User: A phenylalanine marks one end of a mostly helical site on my target, a winged helix-turn-helix DNA-binding protein. What does this site want from a 77-residue minibinder?

Target: MTDQEILYNAYNDSGVQTNEEVMAMLGWSNDKVRNIKAKLKIRGFIDYTFGSPVKILKPYREVVDTPETFKAQIYREVLEVYMEDFRMQDTFKDRLLVGQEIRMILKCV

Starting binder: SSYPDQLIDLFEQMFEIFEDAKENGGDAEEIFRIVMSMADLVLGDIDAAGDDDNPLVRRIRSYLQRLKPRLIALRNQ

Folding the sequences together gives this model.
Amino acid sequence: MTDQEILYNAYNDSGVQTNEEVMAMLGWSNDKVRNIKAKLKIRGFIDYTFGSPVKILKPYREVVDTPETFKAQIYREVLEVYMEDFRMQDTFKDRLLVGQEIRMILKCV
Amino acid sequence: SSYPDQLIDLFEQMFEIFEDAKENGGDAEEIFRIVMSMADLVLGDIDAAGDDDNPLVRRIRSYLQRLKPRLIALRNQ
Repeated sequence: MTDQEILYNAYNDSGVQTNEEVMAMLGWSNDKVRNIKAKLKIRGFIDYTFGSPVKILKPYREVVDTPETFKAQIYREVLEVYMEDFRMQDTFKDRLLVGQEIRMILKCV
Repeated sequence: SSYPDQLIDLFEQMFEIFEDAKENGGDAEEIFRIVMSMADLVLGDIDAAGDDDNPLVRRIRSYLQRLKPRLIALRNQ
């Protein structure tokens, strides 16, 4: 795995934001973090400005679109809607009813 | 069956779905995130209600408190 992919995954998967957090996580010098971070920005994977969080602009590796991956993406979108419904319920009974629907969707992702 | 049993059954069935996804190539990370979030929301309801003397509430709390480490352990296998 290249240094650029390692840094991208740190931002995307682990939620680190500052150069100090990256240095602590990866054991890199500040100069190395700064240099690799700039390369990711030039290639259009991330955006940042001083004082702003690092923003992920696109996936590091292209996702192969198949009927199966498209179907899974649709189920994830549906799942987010039902999770919002689950969060909004006031009683254990209503959470249970929505939760049963979520369980059925989870089989499809 | 009783209301606590139905809730516990729901979470056990979702744990099995997580196991199956890990073994058979489903999106185990998404399932893990969702089930953990659902457990946290139910635990939050119990904490907000403050009804620690209710045996049904204690049973659900005890179950969910044990479920979360089980999920983490399986994720890390």

Expert: The structures are modelled, and every verdict on binding reflects a computer's assessment of the interface rather than a measurement. Each candidate is built on the current lead and compared with it.

User: The binder's I31 rests against target L106 and V109. What does I31Y do?

Expert: It is expected to be a weaker binder. No reliable pose emerges, so crowding by the larger ring is only a guess.

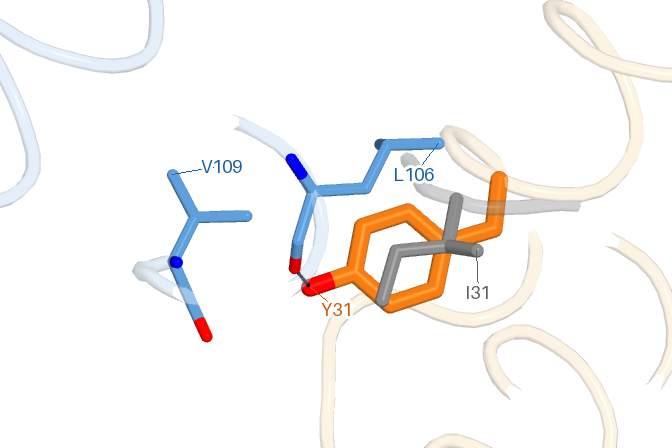
I31Y beside target L106 and V109, with the old side chain gray, the new one orange and target residues blue. These views use one predicted model apiece and draw its polar contacts as dashes; the text counts only contacts that most of the models share.

User: And E30L? That glutamate in the binder's second helix only grazes target L79.

Expert: This candidate comes out ahead in the prediction and becomes the current lead. Leucine meets target R76, L79 and V109, probably covering their nonpolar parts better than a charged group can. Elsewhere, binder L7 gains contact with target L96.

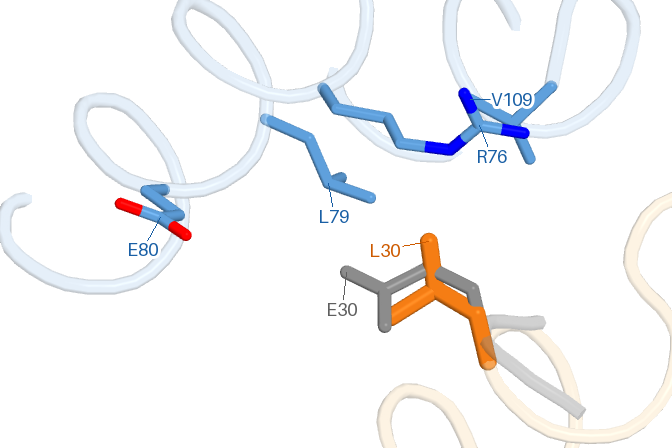
E30L with target R76, L79, E80 and V109.

User: Binder M38 sits among target M83, F86 and I102. How does M38N fare?

Expert: It comes out behind in the prediction. Asparagine keeps M83 and F86 but loses I102, although binder M14 picks up target G99 and I102. A short, polar side chain seems ill suited to this oily patch.

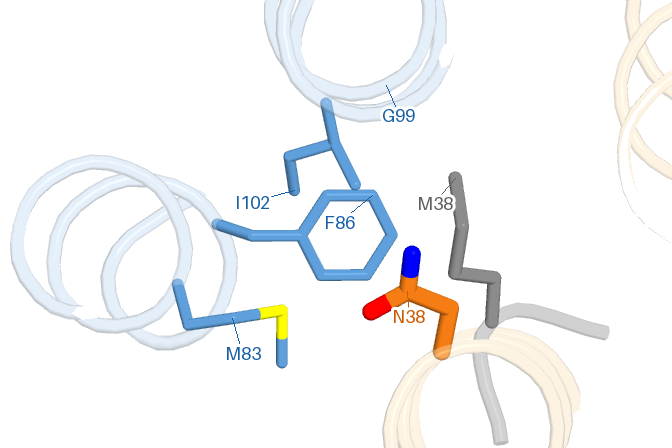
M38N with target M83, F86, G99 and I102.

User: What about I34K, where isoleucine touches target L79, M83 and L106?

Expert: The prediction is about level, so the current lead stays. Lysine retains L79 and M83 and forms a salt bridge with target E80. That may offset losing L106 and binder L7's contact with target L96.

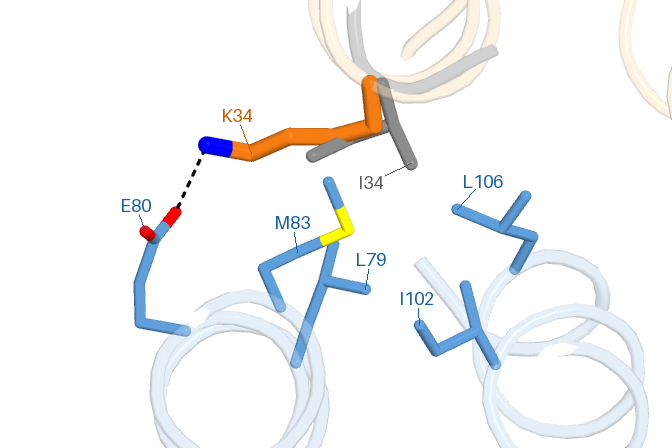
I34K with target L79, E80, M83, I102 and L106.

User: In the binder's first helix, I17 lies against target R103, L106 and K107. What happens with I17K?

Expert: This is expected to be a much weaker binder. Only the K107 contact survives. Lysine likely sacrifices hydrophobic packing while bringing positive charge close to two positive neighbors.

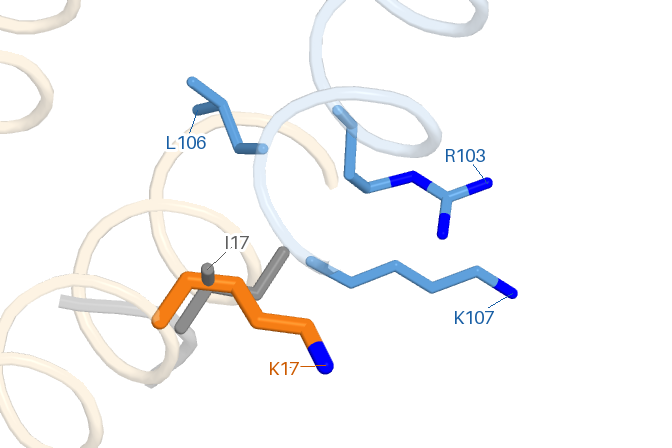
I17K with target R103, L106 and K107.

User: Suppose Q13E and M38T come together. The glutamine hydrogen-bonds to target R103, and the methionine touches target M83, F86 and I102.

Expert: The pair comes out behind in the prediction. Glutamate makes a salt bridge with R103, while threonine misses I102. That loss echoes M38N, but neither mutation can be blamed individually.

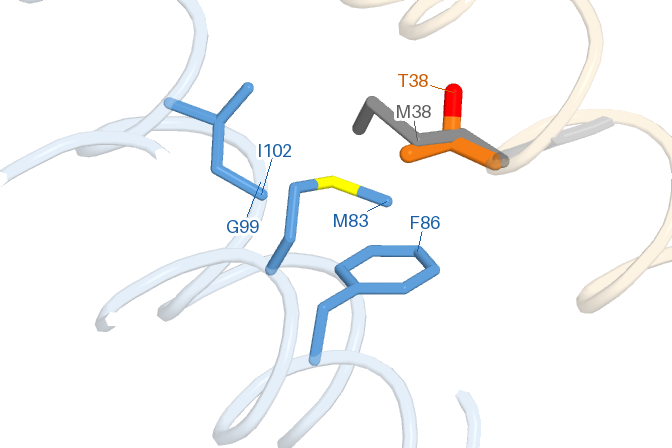
M38T with target M83, F86, G99 and I102.

User: How about L10I with M14F? Binder L10 contacts target L96, G99, Q100 and R103, while M14 contacts target R103 and L106.

Expert: Together they are expected to give a weaker binder. Isoleucine loses R103, and phenylalanine adds G99 and I102. Either new shape might fit poorly; their effects cannot be separated.

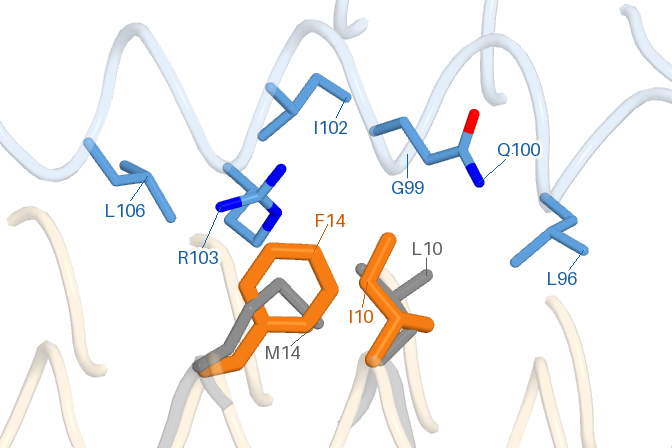
L10I and M14F with target L96, G99, Q100, I102, R103 and L106, the old binder overlaid on the new pose.

User: What if L10N alone replaces that leucine lying across target L96 to R103?

Expert: Predicted binding is essentially unchanged, and leucine stays. Asparagine loses L96 but touches Q100 and R103, hydrogen-bonding to R103 and the backbone of G99. Those bonds plausibly compensate for the lost packing.

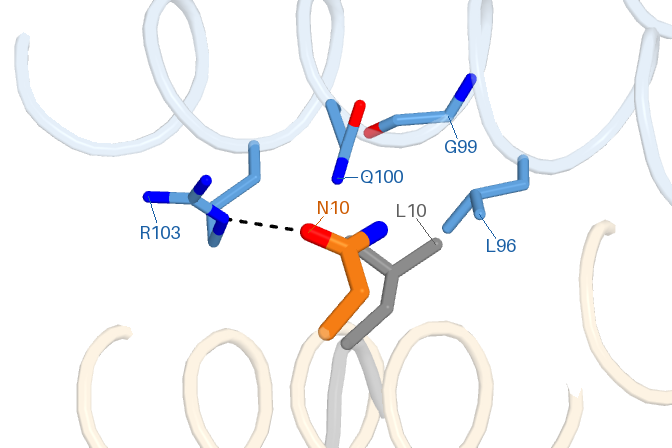
L10N with target L96, G99, Q100 and R103.

User: Does I34V matter, trimming the side chain that meets target L79, M83 and L106?

Expert: It comes out about even in the prediction and is not kept. Valine reaches the same residues, suggesting that isoleucine's extra carbon is dispensable.

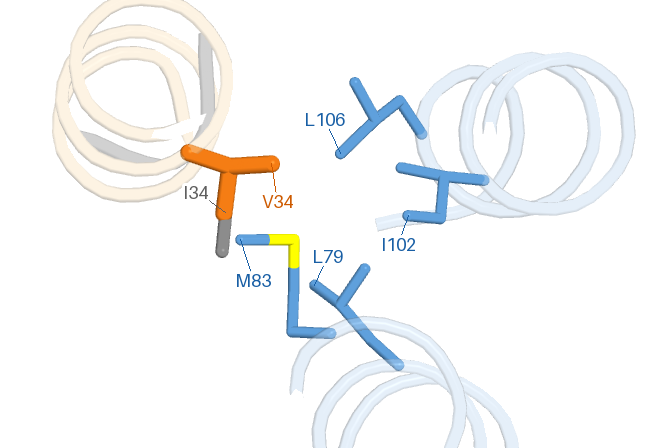
I34V with target L79, M83, I102 and L106.

User: I17E puts a negative charge where isoleucine touches target R103, L106 and K107. What follows?

Expert: A weaker binder is expected. Glutamate forms a salt bridge with R103 and still touches K107, but loses L106. Charge pairing apparently cannot replace isoleucine's fit.

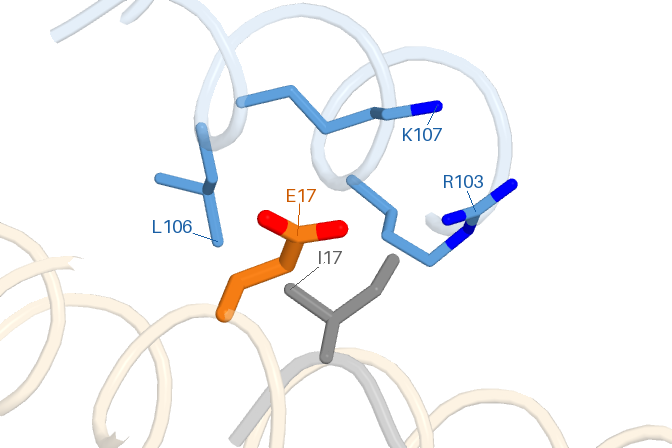
I17E with target R103, L106 and K107.

User: And L10Y, in place of the leucine against target L96, G99, Q100 and R103?

Expert: It comes out far behind in the prediction, with no trustworthy pose. Glycine lets helices approach closely, so there may be too little room for tyrosine opposite G99.

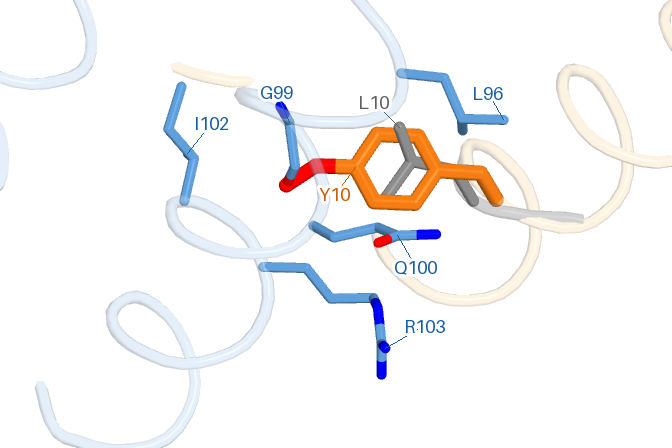
L10Y with target L96, G99, Q100, I102 and R103.

User: The current lead's L30 touches target R76, L79 and V109. How does L30F compare?

Expert: It is expected to be a weaker binder. The ring trades V109 for E80, while binder I34 loses target L79 and binder L7 loses target L96. The added bulk may shift how the binder sits.

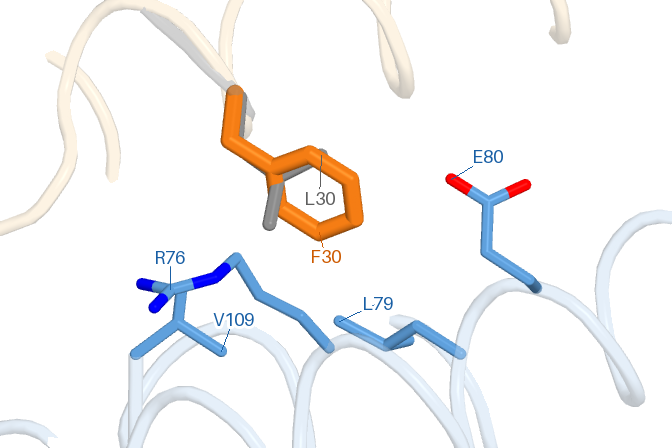
L30F with target R76, L79, E80 and V109, the old binder overlaid on the new pose.

User: What about Q13E with I17N? Both original residues contact target R103, and the isoleucine also reaches L106 and K107.

Expert: This candidate comes out behind in the prediction. Glutamate pairs with R103's charge, while asparagine hydrogen-bonds to its backbone and keeps K107. Losing L106 may matter, though the mutations are not isolated.

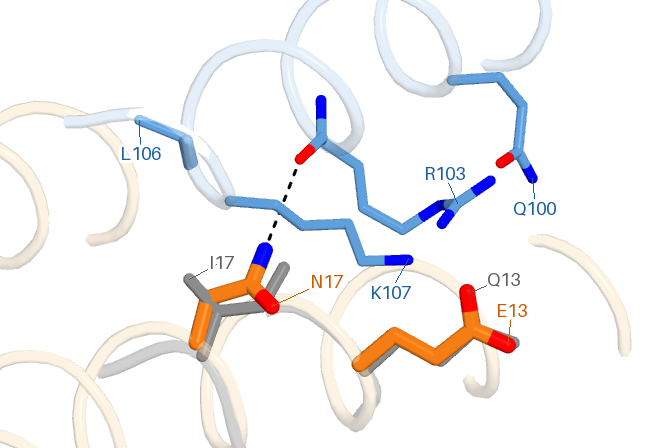
I17N and Q13E with target Q100, R103, L106 and K107.

User: And I17M, exchanging one hydrophobic residue for another against target R103, L106 and K107?

Expert: The expectation is a weaker binder. Methionine keeps those neighbors, but binder M14 loses target L106, and binder D27 loses its packing and backbone hydrogen bond with target V109. Meanwhile, binder V42 reaches target F86, and binder V57 and I60 reach target F92. Isoleucine's branched shape may seat the binder better.

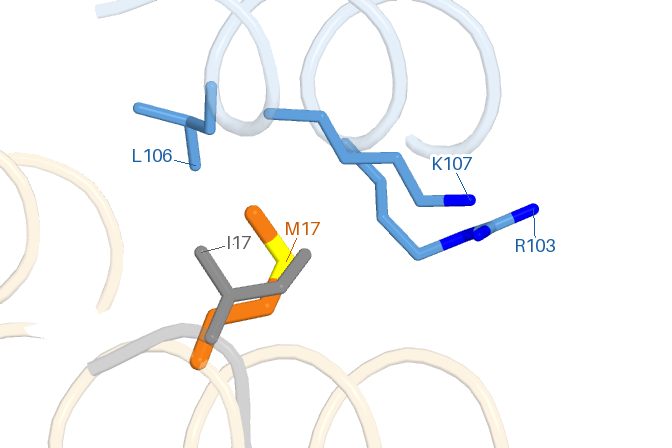
I17M with target R103, L106 and K107.

User: I34T brings a small polar residue to where isoleucine meets target L79, M83 and L106. How does it do?

Expert: It is expected to be a stronger binder, and I34T joins E30L in the current lead. Threonine keeps M83 and L106 but loses L79. The contacts do not explain the gain, especially as similarly sized valine makes little difference.

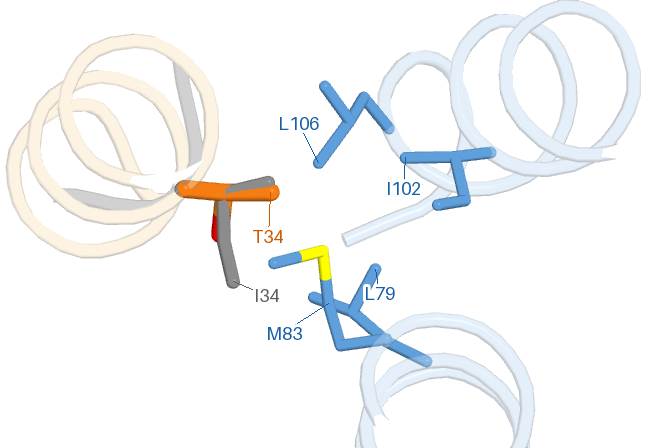
I34T with target L79, M83, I102 and L106.

User: What does L10S do, replacing the leucine that covers target L96, G99, Q100 and R103?

Expert: In the prediction it comes out behind. Serine only brushes G99 and R103. It is probably too short to supply either leucine's packing or asparagine's hydrogen bonds.

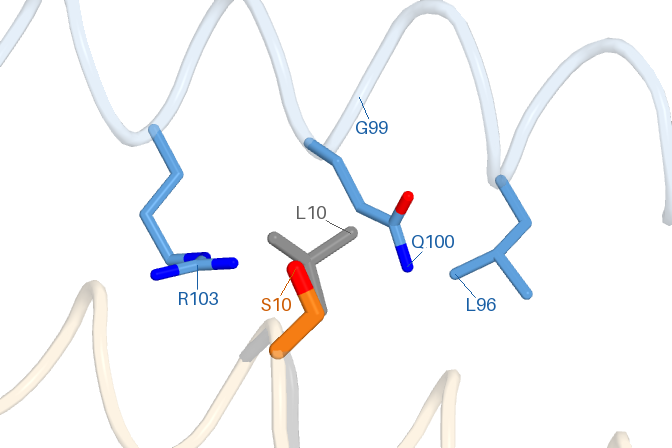
L10S with target L96, G99, Q100 and R103, the old binder overlaid on the new pose.

User: V57 and I60, in the binder's third helix, make no consistent contact with the target. What about V57H with I60L?

Expert: This candidate comes out far ahead in the prediction and becomes the current lead. Both new side chains meet target F92, the phenylalanine at the site's end, and binder P4 and L7 now touch it too. Enclosing that ring more fully likely helps, though neither mutation earns the credit alone.

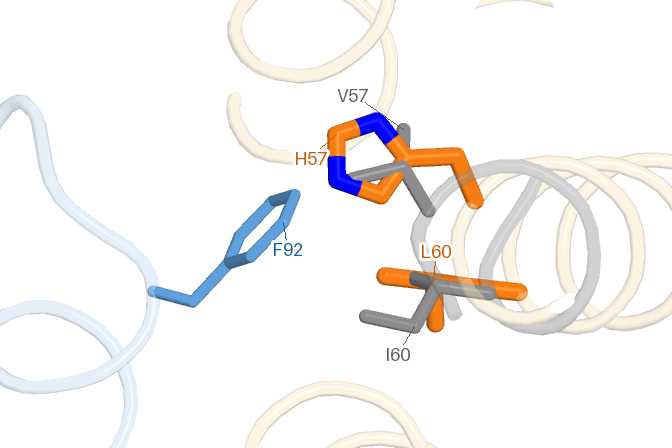
V57H and I60L with target F92.

User: Binder L7 now lies against target F92, R95 and L96. What does L7S change?

Expert: It is expected to be a weaker binder. Serine scarcely reaches F92 and L96, and binder P4 and I46 both lose F92. Leucine seems to hold this hydrophobic cluster together.

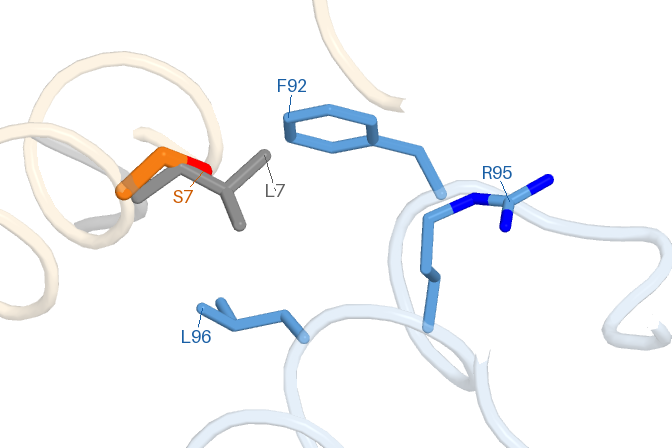
L7S with target F92, R95 and L96.

User: Which candidate is best overall?

Expert: The one carrying E30L, I34T, V57H and I60L. It is expected to be a much stronger binder than the start, and its interface is modelled with confidence.

Its sequence: SSYPDQLIDLFEQMFEIFEDAKENGGDAELIFRTVMSMADLVLGDIDAAGDDDNPLHRRLRSYLQRLKPRLIALRNQ

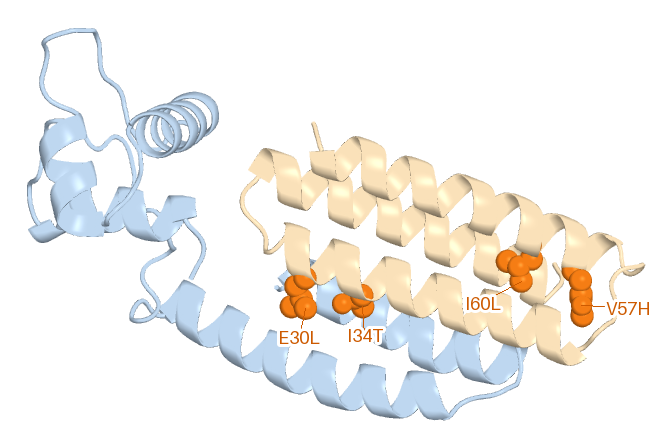
The whole final complex, with the target pale blue, the binder pale orange and side chains that differ from the start as orange spheres.

User: So what does this target want from a binder?

Expert: The predictions favor surrounding target F92 with binder Y3, P4, L7, I46, H57 and L60, while binder D45 pairs with target R95. Along the first helix, they favor leucine at 7, leucine or asparagine at 10 opposite target G99, and isoleucine at 17 against target R103, L106 and K107.

On the second helix, they favor leucine at 30, near where binder D27 holds target R76 and V109, and methionine at 38, long enough to reach target I102. Position 34 tolerates varied chemistry, with threonine preferred.

They disfavor aromatic rings at binder positions 10, 30 and 31, serine at 7 or 10, a short polar residue at 38, and either charge or even methionine at 17. A new salt bridge is not enough to improve predicted binding here when hydrophobic contact is lost along with it.